Nanobody design against ribosomal protein uL18

Target, large ribosomal subunit protein uL18 from Malacoplasma penetrans: MKNINLNRKEKRTERHKKVLRKFRKIDNDLPRLRITKTNQHIFAQLLDDNKNIVIASSSSVQLKLANGNIENSKKVGEDIAKKAISKKIKAINFDCGGSKYHGRVSALADAARKTGLKF

Starting nanobody: QVQLVESGGGLVQAGGSLRLSCAASESILSSYNMGWFRQAPGPEREFVATIDGDDGTPYYRNSVKGRFTISRDNAKNTVYLQMNNMKPEDTAVYYCAALDKGSLTMPEGVKYWGQGTQVTVSS

The two are predicted to dock like this:
Amino acid sequence: MKNINLNRKEKRTERHKKVLRKFRKIDNDLPRLRITKTNQHIFAQLLDDNKNIVIASSSSVQLKLANGNIENSKKVGEDIAKKAISKKIKAINFDCGGSKYHGRVSALADAARKTGLKF
Amino acid sequence: QVQLVESGGGLVQAGGSLRLSCAASESILSSYNMGWFRQAPGPEREFVATIDGDDGTPYYRNSVKGRFTISRDNAKNTVYLQMNNMKPEDTAVYYCAALDKGSLTMPEGVKYWGQGTQVTVSS
């Protein structure tokens, strides 16, 4: 866990740089499932990086859920997986966007796998 | 207890070919996604190829597409990696892996690892 102890804007900028340096180049052409979250909501985007398009998206906002807690994150995971499968996409690269693979993010991922995505 | 035993590693000249085999101790090839990972000098095992246990769909890292072919023989409980047009950067220890059905490319999804077999490509 990294502590941000001072100016939040400055620390966020430095953290973003470190996250970009830590990202490994994924050496395959599978669609990328990118997870982002805010204090209140969770978002999932299925991306084709070769064509620079969003194949599908889901979120606790799109599903009209009150928030992106663990239970609702499971619903988002199920929804994005169904959308991916309807487009004949079963395999993806999971990208938690620098977030810890825990809690809301892992709940989303587990639900996506149970719905049929593989990663 | 499942055991995975690799064979077929060795020394090959650049441009040459090797075929790796992975024999499973039990009839598991349709119960797992089977795959190959490799570790060059460095901290991590990298994904090379996986074959989906349900439908047989292969997945490859881009740097080996067109050169490597993963296949399986369910009757022999054996997974193969045919490696053609080999390059010095293919030098690594190659590991057979059995992954949970929801996992394809992440080492964290591997349930059983083989012991590894050294592959060395000389220029």
């Amino acid at each position: 866990m990294k502590n941000i102890n001072l100016n939040r804007k400055e620390k966020r900028t430095e953290r973003h740089k470190k996250v970009l340096r830590k990202f490994r180049k994924i050496d395959n052409d599978l669609p990328r499932l990118r997870i982002t979250k805010t204090n209140q909501h969770i978002f999932a985007q299925l991306l084709d990086d070769n064509k620079n398009i969003v194949i599908a998206s889901s979120s606790s906002v799109q599903l009209k859920l009150a928030n992106g807690n663990i239970e609702n994150s499971k619903k988002v995971g199920e929804d994005i997986a169904k959308k991916a499968i309807s487009k004949k996409i079963k395999a993806i690269n999971f990208d938690c966007g620098g977030s810890k693979y825990h809690g809301r993010v892992s709940a989303l991922a587990d639900a996506a796998r149970k719905t049929g995505l593989k990663f | 207890q499942v055991q995975l035993v690799e064979s077929g590693g060795g020394l090959v000249q650049a441009g040459g070919s090797l075929r790796l085999s992975c024999a499973a101790s039990e009839s598991i090839l349709s119960s797992y996604n089977m795959g190959w990972f490799r570790q060059a000098p460095g901290p991590e095992r990298e994904f090379v190829a996986t074959i989906d246990g349900d439908d047989g769909t292969p997945y490859y890292r881009n740097s080996v597409k067109g050169r490597f072919t993963i296949s399986r023989d369910n009757a022999k409980n054996t997974v193969y990696l045919q490696m053609n047009n080999m390059k010095p950067e293919d030098t690594a220890v190659y590991y057979c892996a059995a992954l949970d059905k929801g996992s394809l490319t992440m080492p964290e999804g591997v349930k059983y690892w083989g012991q590894g077999t050294q592959v060395t490509v000389s220029s």

The site is mostly loop, with hydrophobic target residues such as L30, A91 and F119 among the charged D27, D29, R113 and K118. The nanobody meets it with CDR2, CDR3 and framework residues, numbered sequentially along the chain. All structures and binding changes here come from computation, not laboratory measurement.

The first step is D52N/G102S/L104G. In CDR2, D52 forms a salt bridge with target K118. In CDR3, the G102 backbone hydrogen-bonds to target R113 and F119, and L104 rests against target A91 and K118. Computed binding drops sharply, and the variant has no reliable placement. Losing a charge and a hydrophobic side chain together may be too much, but the substitutions cannot be separated.

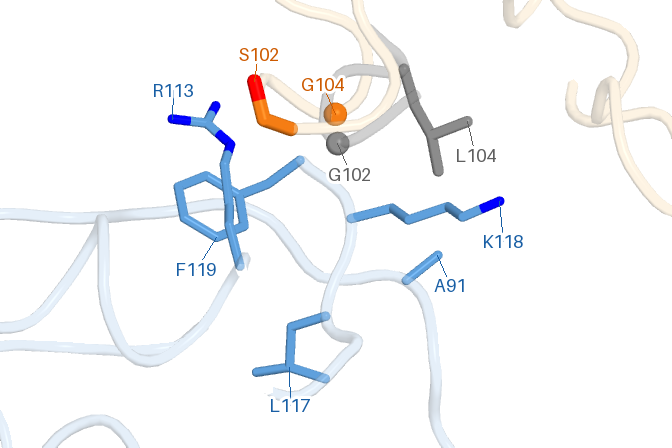
G102S and L104G, with the variant laid onto the earlier pose near target A91, R113, K118 and F119, show old side chains in gray, new ones in orange and target residues in blue. Here and below, any dashes link polar atoms that lie close in one sampled model; the text goes by what most predictions agree on, which may be fewer bonds.

Next, Y59G removes a CDR2 ring that lies against target L30 and A91. The modelled interaction gets weaker. Glycine makes no lasting contact, and although the binder picks up target I26 and K22 elsewhere, these apparently do not repay uncovering that hydrophobic patch.

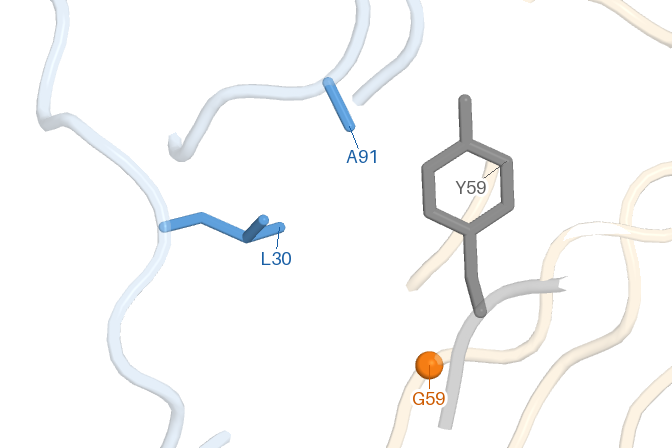
Y59G is shown with target L30 and A91.

G102N/T105F changes the glycine bonded to target R113 and F119, and a threonine that only grazes target N28, N93 and F119. The pair is predicted to be advantageous and becomes the running best. N102 keeps the backbone bonds, lies against R113 and adds a hydrogen bond to its backbone. F105 reaches target I26, L30 and F119, and framework F47 also meets I26. Either the extra polar bond or the hydrophobic burial could explain the gain.

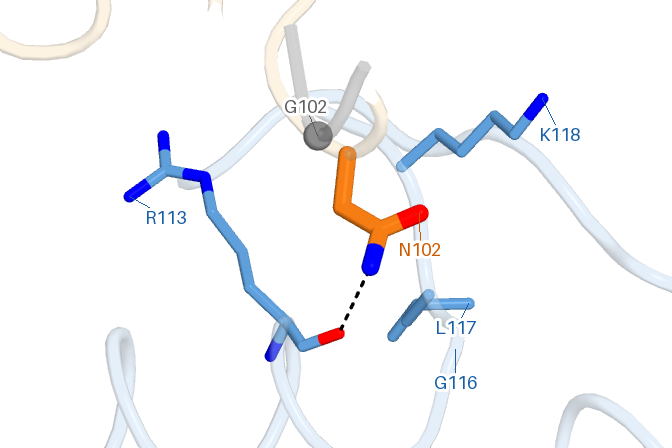
G102N is shown with target R113, G116, L117 and K118.

L104M replaces a leucine that now touches target K118 and F119 and makes a backbone hydrogen bond with the latter. Computed binding goes down steeply. Methionine keeps all of these contacts, so they do not explain the loss.

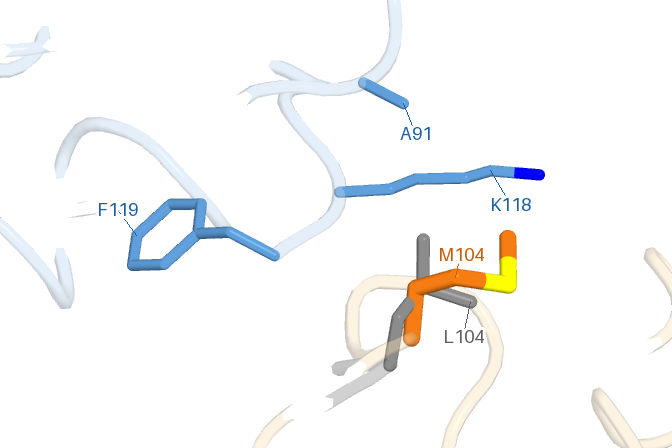
L104M is shown with target A91, K118 and F119.

In D54Q/S103V/M106V, D54 starts out paired with target K118, S103 hydrogen-bonded to target R113, and M106 nestled against target F94, Y101 and F119. The step is predicted to be tolerated, with little change, and is not kept. All three new residues merely brush the target, while binder D52 gains packing on K118. The old contacts may be dispensable here, or opposing effects may cancel.

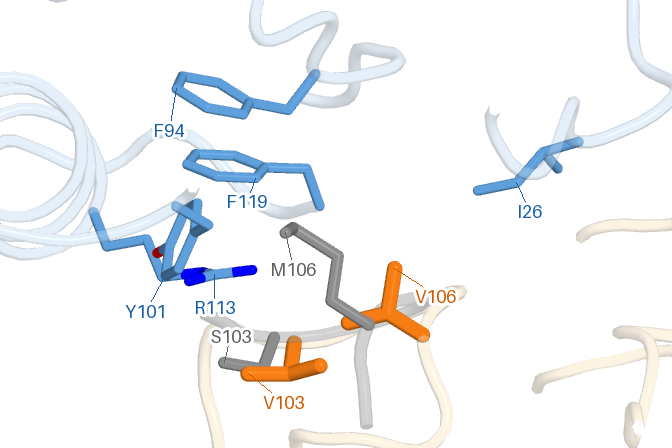
M106V and S103V are shown with target I26, F94, Y101, R113 and F119.

K101L/N102Y/F105T alters a binder lysine that skims target K118, the asparagine beside target R113, and the ring on target I26, L30 and F119. This combination is predicted to be damaging. L101 gains a backbone hydrogen bond to K118, but Y102 lacks the extra bond to the R113 backbone, T105 hardly reaches the target, and binder F47 leaves I26. Giving up much of what G102N/T105F brought is the likely cost.

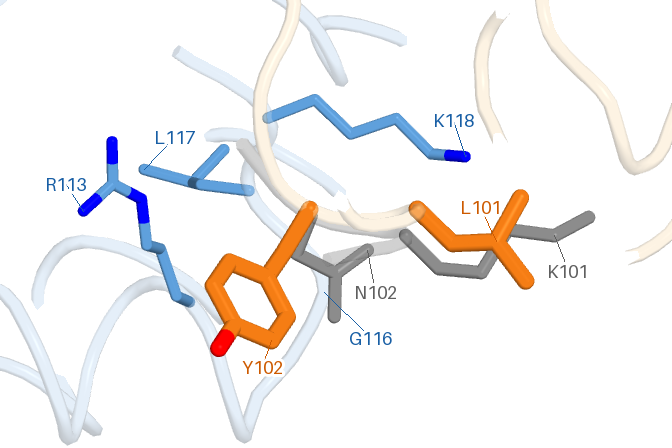
N102Y and K101L are shown with target R113, G116, L117 and K118.

M106W exchanges the methionine against target F94, Y101 and F119. The modelled interaction gets stronger, and the variant is carried forward. Tryptophan meets the same three residues, and its broad ring probably fills this aromatic patch better, even though binder S103 loses its bond to target R113 and binder E108 leaves target Y101.

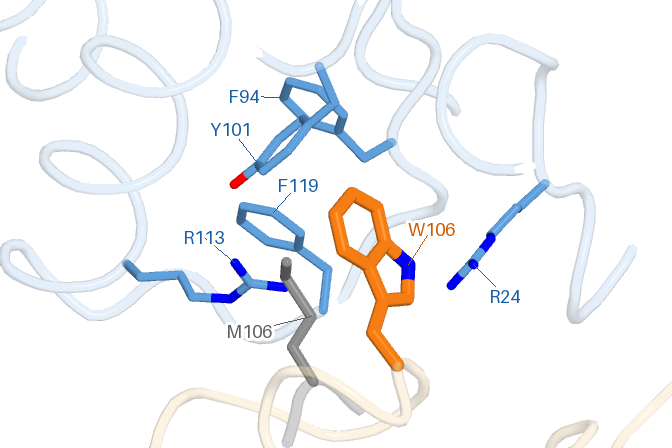
M106W is shown with target R24, F94, Y101, R113 and F119.

N102S/S103I/L104Y rewrites three consecutive CDR3 residues: N102 and L104 both bond to the target F119 backbone, while S103 lightly touches target R113 and F119. Computed binding falls a long way. The pose shifts, both backbone bonds to F119 vanish, and CDR2 loses salt bridges to target K118 and K90. New contacts from I103 to R113 and Y104 to K118 seem a poor trade for that anchoring.

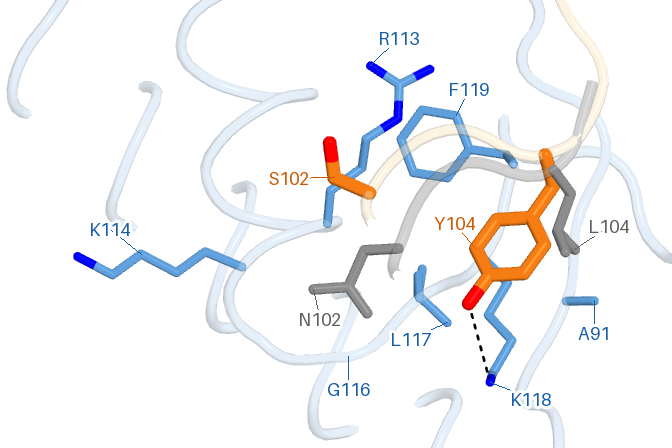
N102S and L104Y are shown with target A91, R113, K118 and F119.

S31T/S103Y/E108Q involves residues with little hold on the target. S31 in CDR1 has no stable contact, S103 grazes target R113 and F119, and E108 grazes target H16 and L20. Computed binding goes up, making this the running best. Only Y103 gains a contact, lying against R113. Aromatic rings pair well with arginine, so it is a plausible source, though the other substitutions may contribute.

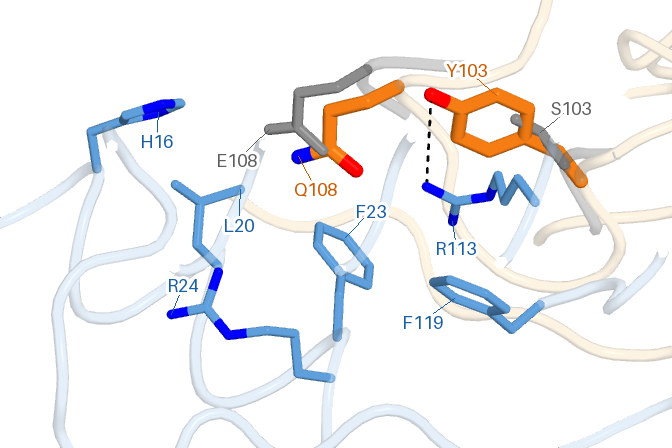
S103Y and E108Q are shown with target H16, L20, R24, R113 and F119.

L104F changes the leucine beside target K118, whose backbone bonds to target F119. The modelled interaction gets much weaker. Phenylalanine retains both contacts, but binder Y59 comes off target L30. Together with L104M, this suggests that the position needs leucine's particular shape and not just hydrophobicity.

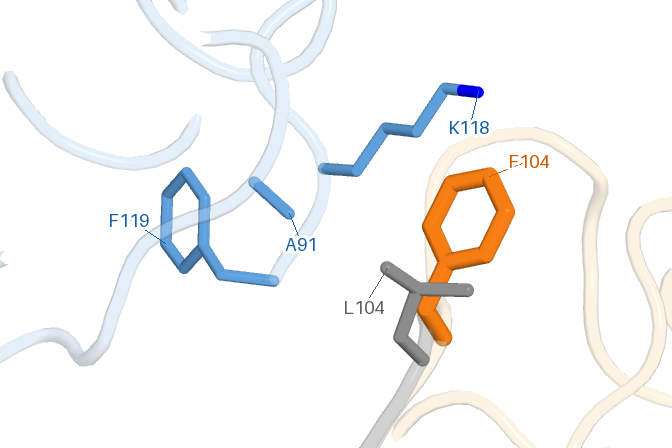
L104F is shown with target A91, K118 and F119.

W106M puts methionine back where tryptophan covers target F94, Y101 and F119. Computed binding goes down. M106 keeps Y101 and F119 but misses F94, consistent with a smaller side chain filling the patch less fully.

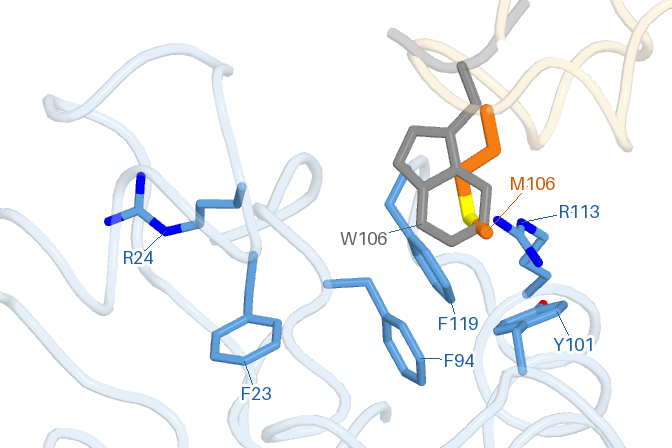
W106M is shown with target F94, Y101 and F119.

D55R/Y59L/F105L replaces an aspartate paired with target K90, the ring on target L30 and A91, and the ring on target I26, L30 and F119. The set is predicted to be severely damaging. R55 finds no steady partner, L59 keeps only L30, and L105 only I26. A positive charge near a lysine and thinner hydrophobic cover could both be responsible.

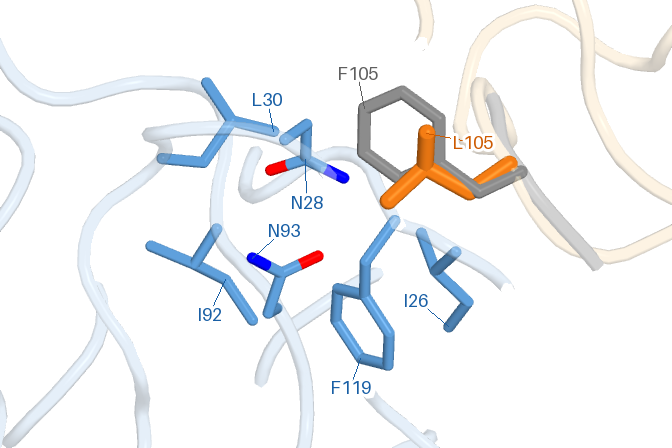
F105L is shown with target I26, L30 and F119.

W106Y tries another aromatic residue against target F94, Y101 and F119. The modelled interaction weakens. Tyrosine holds only F119, which suggests that a single ring cannot span the patch.

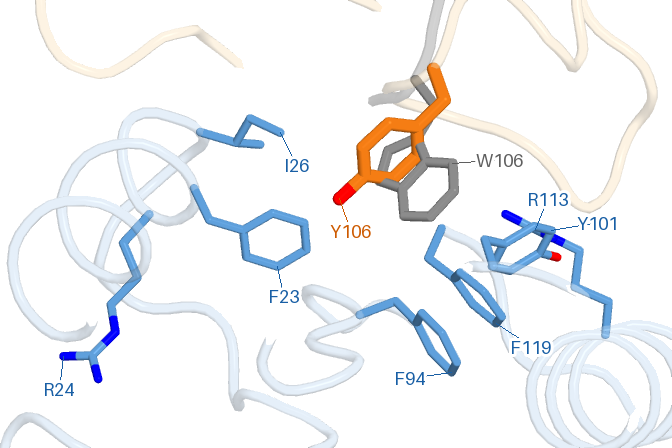
W106Y is shown with target F94, Y101 and F119.

D52H/Y103F changes the aspartate that now bridges target K90 and K118, and the tyrosine on target R113. Predicted binding is far lower. F103 stays on R113 and H52 touches K118, but the salt bridges from binder positions 52, 54 and 55 all disappear, as does the backbone bond from binder N102 to R113. Disruption of the acidic cluster is the likelier cause, although neither substitution is tested alone.

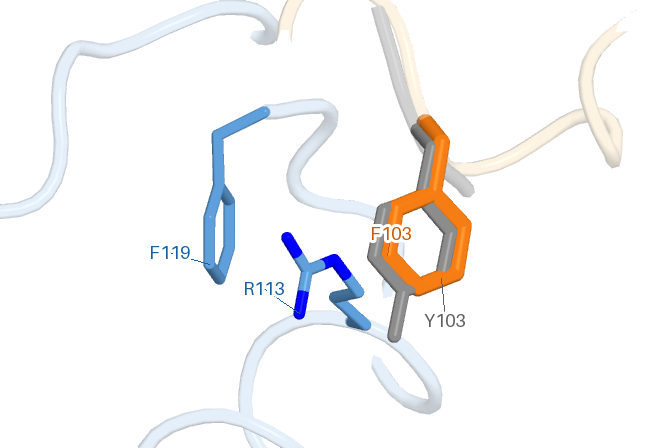
Y103F is shown with target R113 and F119.

Y59F/N102S/L104T alters the tyrosine on target L30 and A91, the asparagine on target R113 and F119, and the leuc­ine on target K118 and F119. Computed binding declines heavily. F59 loses L30, S102 loses the backbone bond to F119, and T104 packs against F119 instead of K118. Binder D54 and D55 also lose their salt bridges, so the damage appears spread across both loops.

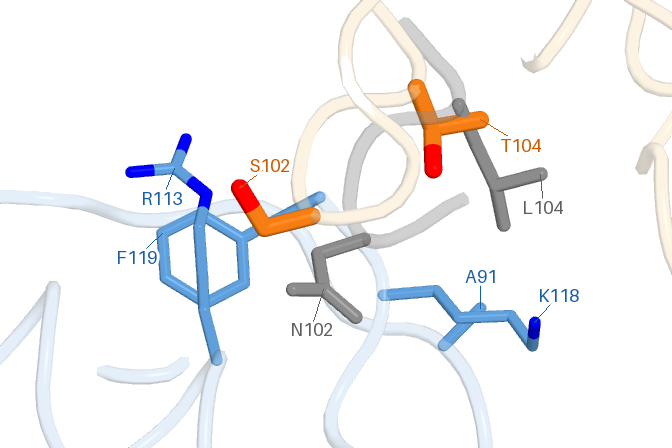
N102S and L104T are shown with target A91, R113, K118 and F119.

The best design overall carries S31T/G102N/S103Y/T105F/M106W/E108Q. Its interface is modelled with confidence, and its predicted binding is far stronger than that of the start.

Final nanobody: QVQLVESGGGLVQAGGSLRLSCAASESILSTYNMGWFRQAPGPEREFVATIDGDDGTPYYRNSVKGRFTISRDNAKNTVYLQMNNMKPEDTAVYYCAALDKNYLFWPQGVKYWGQGTQVTVSS

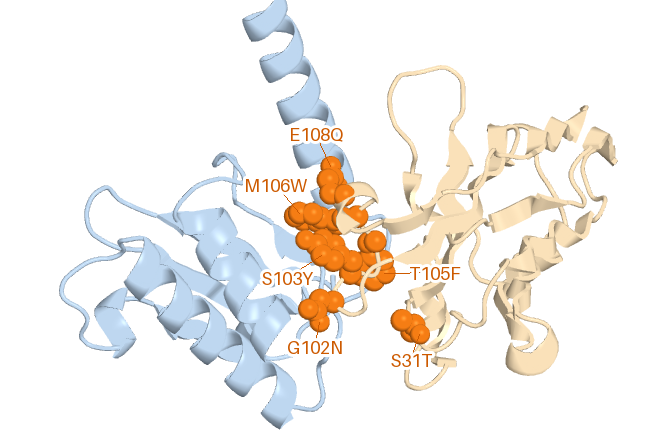
The final complex is shown with the target in pale blue, the binder in pale orange and the side chains that differ from the start as orange spheres.

The predictions favor a CDR3 whose backbone pairs with target F119 at positions 102 and 104, with large side chains alongside. Single substitutions support leucine at 104 and tryptophan at 106, the latter spanning target F94, Y101 and F119. Combined steps point to F105 on target I26, L30 and F119, and to N102 and Y103 on target R113. In CDR2, they favor Y59 over target L30 and A91, and acidic residues facing target K90 and K118, although binder D54 is replaced in one neutral step.

The changes to avoid, by these predictions, are replacing L104, even with another hydrophobic residue, shrinking the side chains at 59, 105 or 106, and removing the negative charge at 52 or 55. The evidence for 52, 55 and 105 comes only from combined substitutions.